# Mutating an antibody against a TIGR03067 protein

The target is a TIGR03067 domain-containing protein from Planctomycetia.

Target sequence: MADDESADTKDQTVQGTWVLQSAIAEGSTVLTKGAAEITLGKETYLTRMSGNVVDKGTYIENKNQKPWRMDLVSKQLDGKLQAIYKLEKGQLIVCYAIGKDTMRPKAFDAGRPGVVVITYKRK

Starting VH and VL, each numbered sequentially from its own first residue: VH: QVQLVQSGAEVKKPGSSVKVSCKASGGTFNSYLISWVRQAPGQGLEWMGGIFRGSGTPNYAQKFQGRVTITADESTSTAYMELSSLRSEDTAVYYCARAEIFYFIATIDYWGRGTLVTVSS VL: DIQMTQSPSTLSASVGDRVTITCRASEGSINYVAWYQQKPGKAPKLLIYKSSKLQSGVPSRFSGSRSGTEFTLTISSLQPDDFATYYCQQESILSGTFGGGTKVEIK

Predicted structure:
Amino acid sequence: MADDESADTKDQTVQGTWVLQSAIAEGSTVLTKGAAEITLGKETYLTRMSGNVVDKGTYIENKNQKPWRMDLVSKQLDGKLQAIYKLEKGQLIVCYAIGKDTMRPKAFDAGRPGVVVITYKRK
Amino acid sequence: QVQLVQSGAEVKKPGSSVKVSCKASGGTFNSYLISWVRQAPGQGLEWMGGIFRGSGTPNYAQKFQGRVTITADESTSTAYMELSSLRSEDTAVYYCARAEIFYFIATIDYWGRGTLVTVSS
Amino acid sequence: DIQMTQSPSTLSASVGDRVTITCRASEGSINYVAWYQQKPGKAPKLLIYKSSKLQSGVPSRFSGSRSGTEFTLTISSLQPDDFATYYCQQESILSGTFGGGTKVEIK
């Protein structure tokens, strides 16, 4: 982690409602500000677009490795999303692969085919 | 190889309902979005709605809200579209189509052959 | 629902011509559009996805591009097999709206 790993980092939580600022894939913005919201509970999540639920499921964090890992089990997208994430200056940044190669990304690199980097801010 | 097999042509009276089925074979029905698209004679393609993976909530085009019901049965890999209160202008070819999902983006990559529904007095 | 305004509705062209078809989305929240070709009596065929990616088996004379909310399908040198109707579609799980279509006819 490039930031200070103080007790303040341990107090940061992913729980809450977050508004999508961008989703970037293959070097391009795919979704723009306000296109989606994600609500993270203790072990559950729910994603809305234009007020409609488009995905829901469960998630598990693992902060024992850098980048931090998040596994999402998506009910609507059928399967496990092996993500990396970070909390940075009030933003939740999540990165995972969809499609043919679903292996967990090693970096926040939206240039790799099939990878999306999603930036959220708290609602 | 993915194939989408639709139910056969139907002739219906105004005011009735039609339910068209779409069975996916050769692949995973539950891994994709099933979209319903119609085309009246001589007219363009008109998106009606879609549903992804079994228990997902369907989404409907505003024009059809209240008249269309889209469902899926995971056990048979079959999706259904029911259109009620039929009128003569509902005469069209009704397509089901499979869309590959990338994030919340859906790209139709396979089309059924279409089901002709004729609504006549 | 997002509106997709496609133009022109009809286009007369000769073999060898460069053809350009345009769609404009009413909102910019989703930046991916697919393009389809349809011949009479047949289901549509995917040509371009994610606004600019060529589908497998589609000739390289077809290309797609995006600028803001405007999306373009280009046929660099029209061939006899290309006389057909073309549709754009917003690639959205919520609202897969089609443009009104462009019929490309022999001049």

All structures and binding changes here are computational predictions, not experimental observations.

1. What does VH Y103G do? Predicted affinity decreases. VH Tyr103, in CDR-H3, packs against the target's Ala23, Leu31, Tyr96 and Ile118, while the glycine variant cannot be placed on the target with confidence. Glycine has no side chain to cover this hydrophobic patch and also makes a loop more flexible, and either could account for the loss.

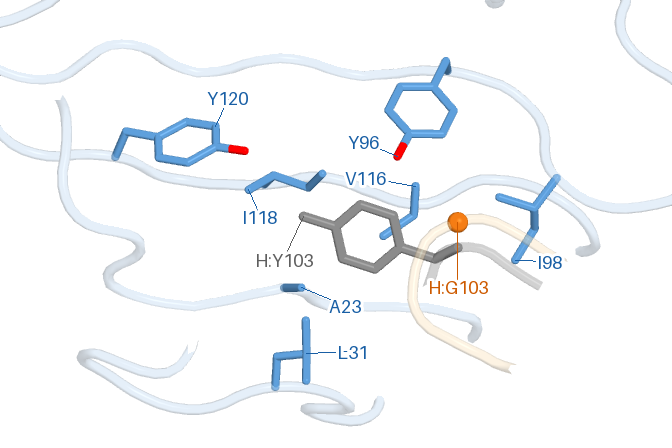
VH Y103G near target Ala23, Leu31, Tyr96 and Ile118, with the old side chain in gray, the new residue in orange and the target's residues in blue. The close-ups each come from a single predicted structure, whose polar contacts are dashed; the description keeps to bonds found in a majority of the models.

2. How does VH S55L fare? It is predicted to bind more tightly and becomes the best design so far. In CDR-H2, VH Ser55 only grazes the target's Lys75 and Gln76, whereas leucine packs against both. These residues have polar tips but hydrocarbon stems, which probably suit a nonpolar neighbor. Elsewhere, VL Lys50 gains a salt bridge with target Glu26, and VH Tyr103 loses contact with target Tyr96.

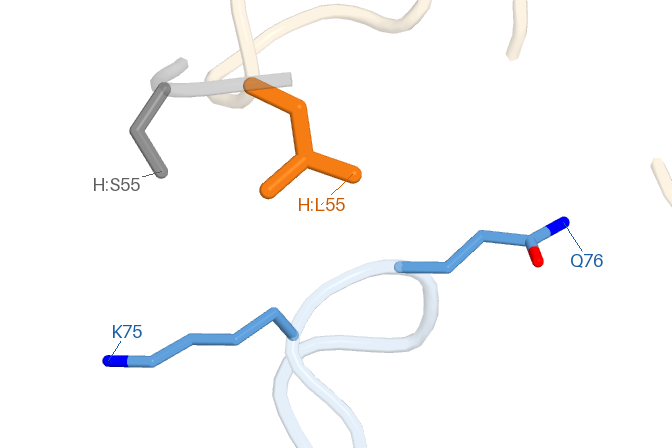
VH S55L with target Lys75 and Gln76.

3. What happens with VH S31D + VH F104M? Predicted affinity decreases sharply, and both mutations are dropped. In CDR-H1, VH Ser31 has no steady contact, and aspartate adds a salt bridge to target Lys100. In CDR-H3, VH Phe104 packs on the target's Thr47, Met49, Val54, Asp55 and Gln76; methionine keeps the first three, loses the last two and picks up Leu31. A flexible chain may fill this site less well than a flat ring, or the new charge may be costly to bury. The pair does not reveal which mutation is responsible.

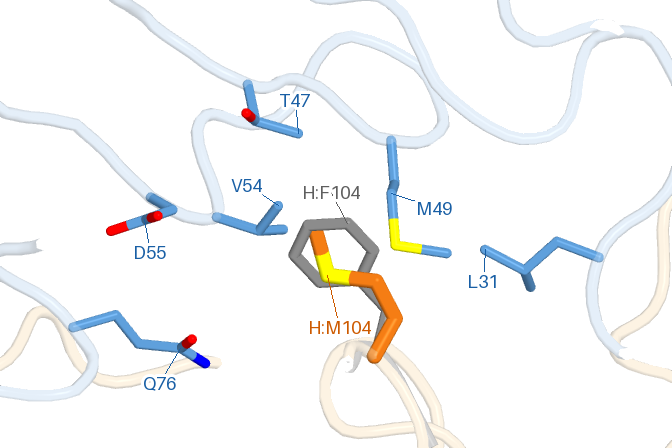
VH F104M with target Leu31, Thr47, Met49, Val54, Asp55 and Gln76.

4. Does VL I30V make a difference? It is predicted to be harmless but no improvement, so isoleucine stays. Both residues pack against target Leu31 from CDR-L1. Valine is one carbon shorter but still branched and hydrophobic, which appears to be enough here.

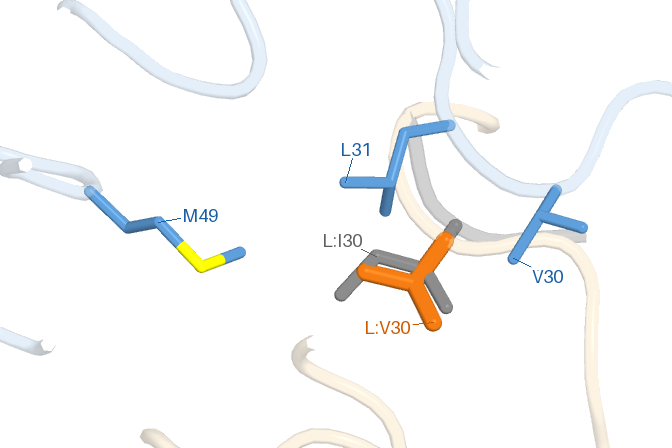
VL I30V with target Val30, Leu31 and Met49.

5. What is the effect of VL L94F? The variant is predicted to bind much more weakly and is set aside. VL Leu94, in CDR-L3, rests against the target's Met49, Asn52 and Val54. With phenylalanine, no reliable binding arrangement emerges. Both side chains are hydrophobic, so shape is the likely problem: a rigid ring may not fit where a branched chain does.

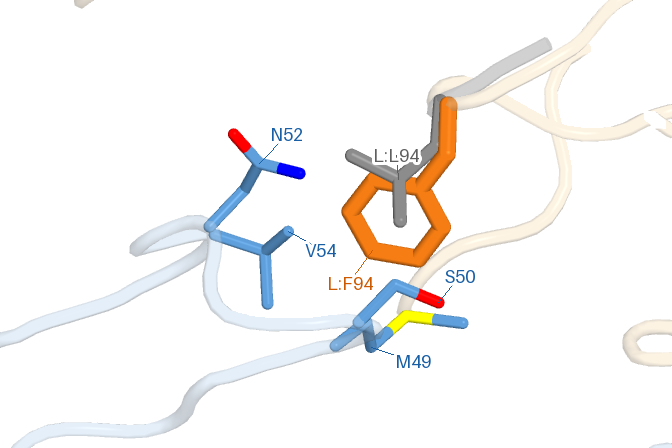
VL L94F, laid onto the earlier design's pose, with target Met49, Ser50, Asn52 and Val54.

6. What comes of VH F52K? Predicted affinity is about the same, and the mutation is not kept. In the best design so far, VH Phe52 of CDR-H2 just brushes the target's Val53 and Val54. Lysine instead packs on target Gln76, without forming a salt bridge. Swapping a ring for a charged chain to so little effect suggests that the ring contributes little.

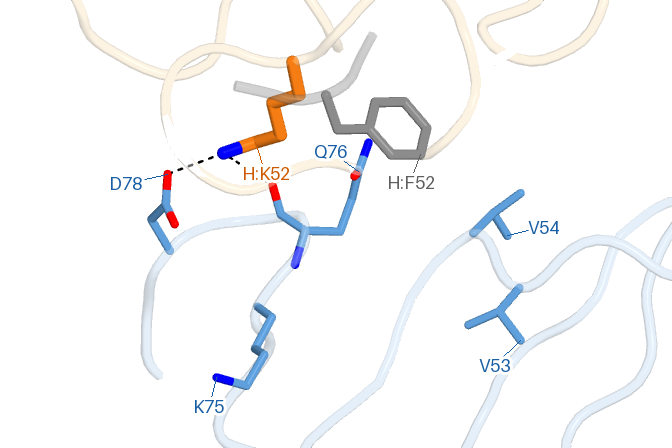
VH F52K with target Val53, Val54, Lys75, Gln76 and Asp78.

7. How does VL S29T compare? It is superior by the score and is carried forward alongside VH S55L. In CDR-L1, serine and threonine both make a backbone-to-backbone hydrogen bond with target Thr32 and pack on target Ala35. Elsewhere, VH Phe102 loses contact with target Val116. The contacts do not explain the gain, though the extra methyl group might add a little packing or steady the backbone.

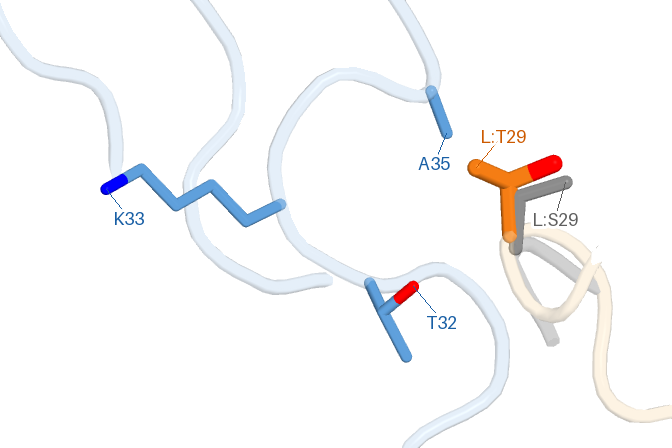
VL S29T with target Thr32, Lys33 and Ala35.

8. What about VH L55Q? This is predicted to be harmful, so leucine remains. In the best design so far, VH Leu55 lies across the target's Val54, Asp55, Lys56 and Lys75. Glutamine retains only a glancing contact with Lys75. As with the original serine, a polar side chain makes little contact here, suggesting that this surface favors nonpolar bulk despite its charges.

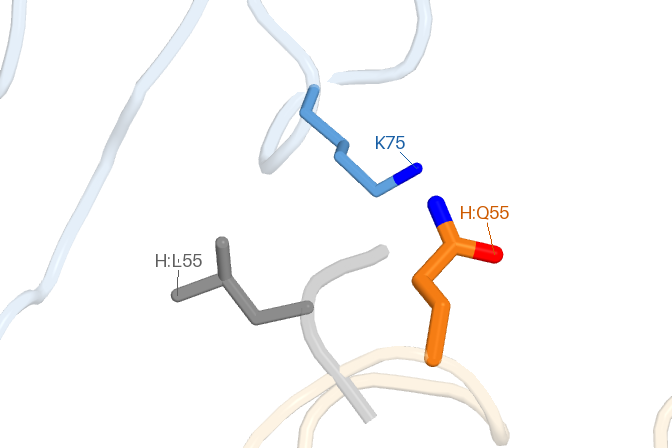
VH L55Q with target Lys75, the old binder laid onto the new pose.

9. Where does VH Y32W + VH L55F lead? Predicted affinity is essentially unchanged, and neither mutation is adopted. VH position 32, in CDR-H1, makes no lasting contact as tyrosine or tryptophan. VH Phe55 keeps leucine's four target partners and adds Val53. Unless the two mutations offset each other, position 55 accepts a larger hydrophobic residue without benefiting from it.

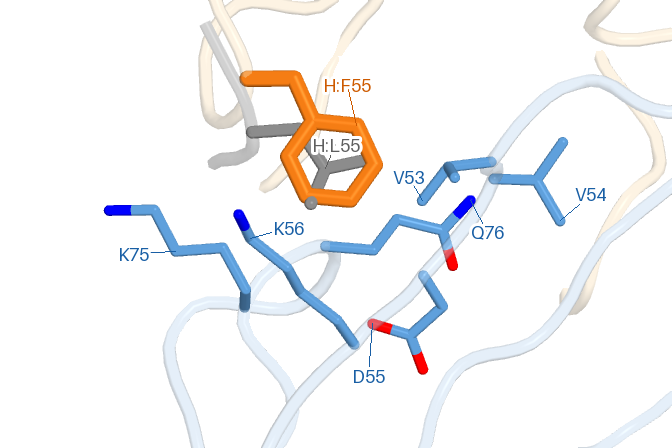
VH L55F with target Val53, Val54, Asp55, Lys56, Lys75 and Gln76.

10. Does VL K53R change anything? The score is about level, so lysine stays. From CDR-L2, either side chain forms a salt bridge with target Glu26. Both are long and positively charged, and arginine's extra hydrogen-bonding capacity brings no evident advantage.

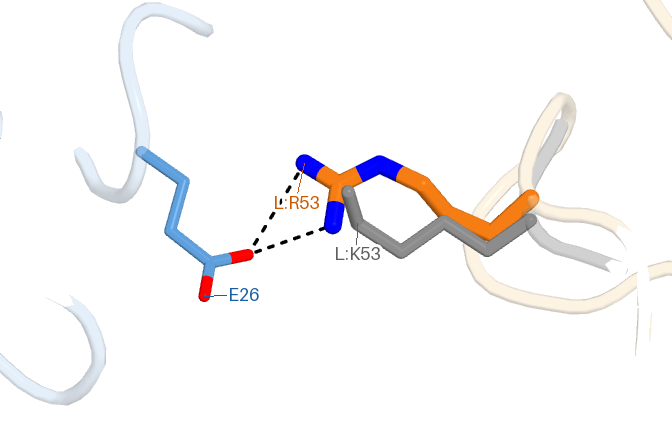
VL K53R with target Glu26.

11. What follows from VH F52I + VL T29L? Predicted affinity increases, and both mutations join the best design so far. VL Leu29 keeps the backbone pairing with target Thr32 and the packing on Ala35, and its backbone makes a second hydrogen bond to Thr32. VH position 52 trades a faint contact with target Val54 for an equally faint one with Gln76, while VH Leu55 takes over packing on Gln76 from VH Phe104. Leucine may seat CDR-L1 better against the target, but neither mutation is tested alone, so the credit belongs to the pair.

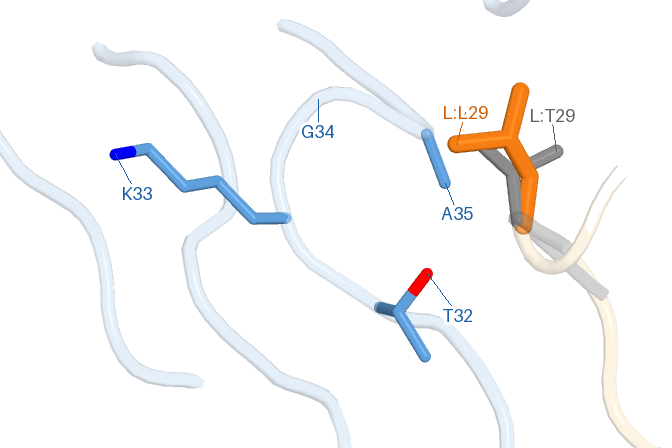
VL T29L with target Thr32, Lys33, Gly34 and Ala35.

12. What does VH Y103P bring? It is predicted to be roughly neutral, and the best design so far stands. VH Tyr103 here contacts the target's Ala23, Leu31, Tyr96, Ile98, Val116 and Ile118. Proline keeps only Tyr96 and Ile98 and adds Leu77. Around it, VH Ile52 and VH Ile101 gain packing on target Gln76, and VH Phe104 reaches target Leu20, while VH Leu55 and VH Phe102 shed some contacts. Unlike glycine, proline offers a nonpolar ring and restrains the backbone, which may let the loop repack and make up for the missing tyrosine.

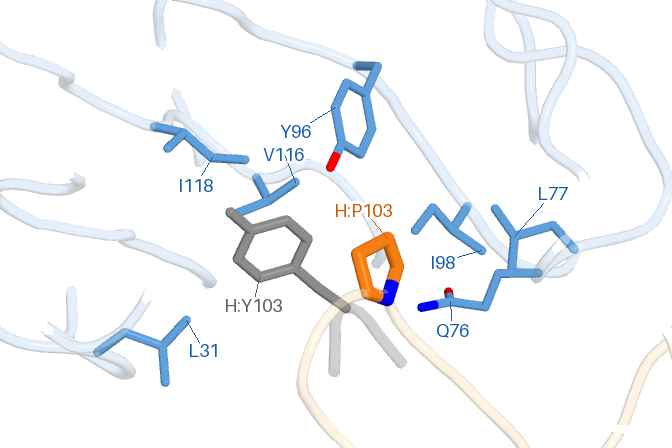
VH Y103P with target Leu31, Gln76, Leu77, Tyr96, Ile98, Val116 and Ile118.

13. How does VH S31K + VH F102V + VL G28F turn out? It is far inferior by the score, and all three are discarded. VH Lys31 packs on target Leu77, which serine only skims. In CDR-H3, VH Phe102 covers the target's Ala25, Ile98 and Gly114, but valine reaches only Ile98. In CDR-L1, VL Phe28 keeps glycine's backbone hydrogen bond to target Thr32 and adds packing there. VH Leu55 and VH Tyr103 also lose contacts, while VH Ile101 and VL Ile93 each gain one. Lost aromatic packing, a lysine near target Lys100 or strain from replacing glycine could each contribute, and this variant cannot separate them.

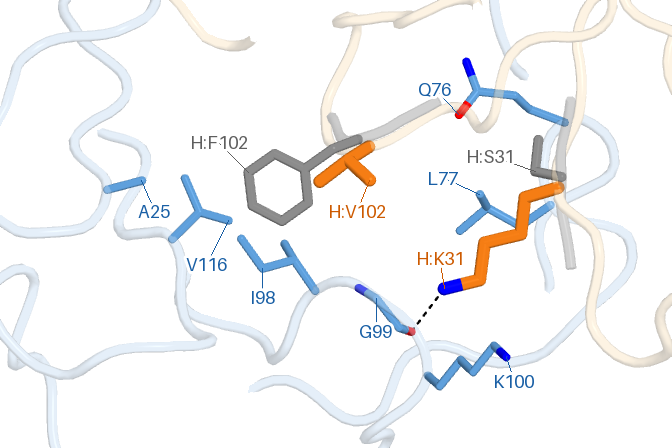
VH F102V and VH S31K with target Ala25, Gln76, Leu77, Ile98, Gly99, Lys100 and Val116.

14. What is the result of VH G54N + VH Y103P + VL S51N? The combination is predicted to be helpful and is kept. In CDR-H2, VH Gly54 hardly reaches the target's Lys75 and Gln76, whereas asparagine packs on Gln76 and hydrogen-bonds to its backbone. VH Pro103 exchanges tyrosine's broad footprint for target Leu77 and Tyr96, and VH Phe104 gains target Ala36 and Ile118. VH Ile101 also reaches target Gln76, while VH Leu55 and VH Phe102 lose some packing. VL position 51, in CDR-L2, has no steady contact before or after. Since proline alone is neutral, the new hydrogen bond is a plausible source of the gain, though the mutations may depend on one another.

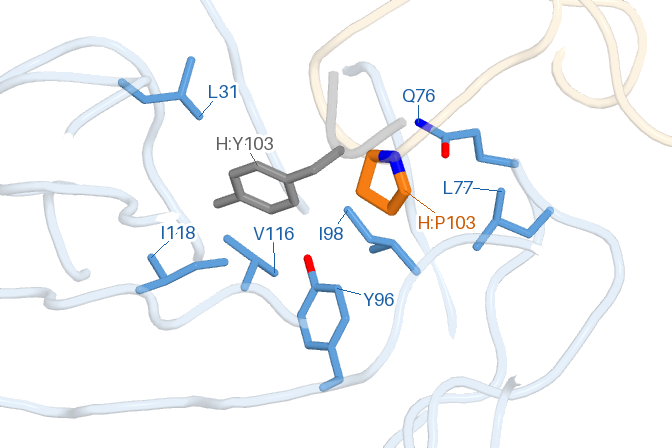
VH Y103P with target Leu31, Gln76, Leu77, Tyr96, Ile98, Val116 and Ile118.

Variant 14 is the best overall. It carries VH F52I + G54N + S55L + Y103P and VL S29L + S51N, has a confidently modelled interface, and is predicted to bind far more tightly than the starting antibody.

Final sequences: VH: QVQLVQSGAEVKKPGSSVKVSCKASGGTFNSYLISWVRQAPGQGLEWMGGIIRNLGTPNYAQKFQGRVTITADESTSTAYMELSSLRSEDTAVYYCARAEIFPFIATIDYWGRGTLVTVSS VL: DIQMTQSPSTLSASVGDRVTITCRASEGLINYVAWYQQKPGKAPKLLIYKNSKLQSGVPSRFSGSRSGTEFTLTISSLQPDDFATYYCQQESILSGTFGGGTKVEIK

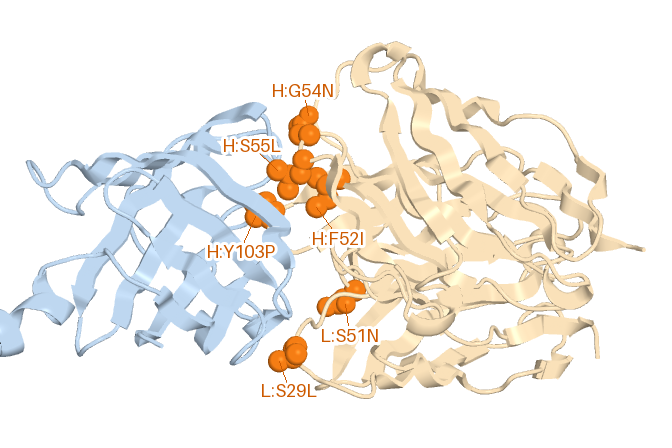
The final complex, with the target in pale blue, the binder in pale orange and side chains that differ from the start as orange spheres.

The predictions favor a binder that covers the target's hydrophobic strand residues with well-fitted nonpolar side chains. VH Phe104 spans target Leu31, Ala36, Met49 and Ile118, with proline or tyrosine beside it at VH 103 to meet target Tyr96. Leucine suits VL 94, against target Met49 and Val54, and isoleucine or valine suits VL 30, against target Leu31. VH 55 favors a substantial hydrophobic residue, such as leucine, across target Val54, Lys56 and Lys75.

Polar contacts frame this packing. The backbone of VL 28, 29 and 31 hydrogen-bonds to target Val30 and Thr32, with threonine preferred to serine at VL 29 and leucine present in the best design. VH Ser31 and VH Asn54 bond to the backbone of target Gln76, and lysine or arginine at VL 53 pairs with target Glu26.

The predictions argue against glycine at VH 103, phenylalanine at VL 94, and serine or glutamine at VH 55. A charge at VH 31, methionine at VH 104, valine at VH 102 and phenylalanine at VL 28 also call for caution, although each appears only within an unfavorable combination.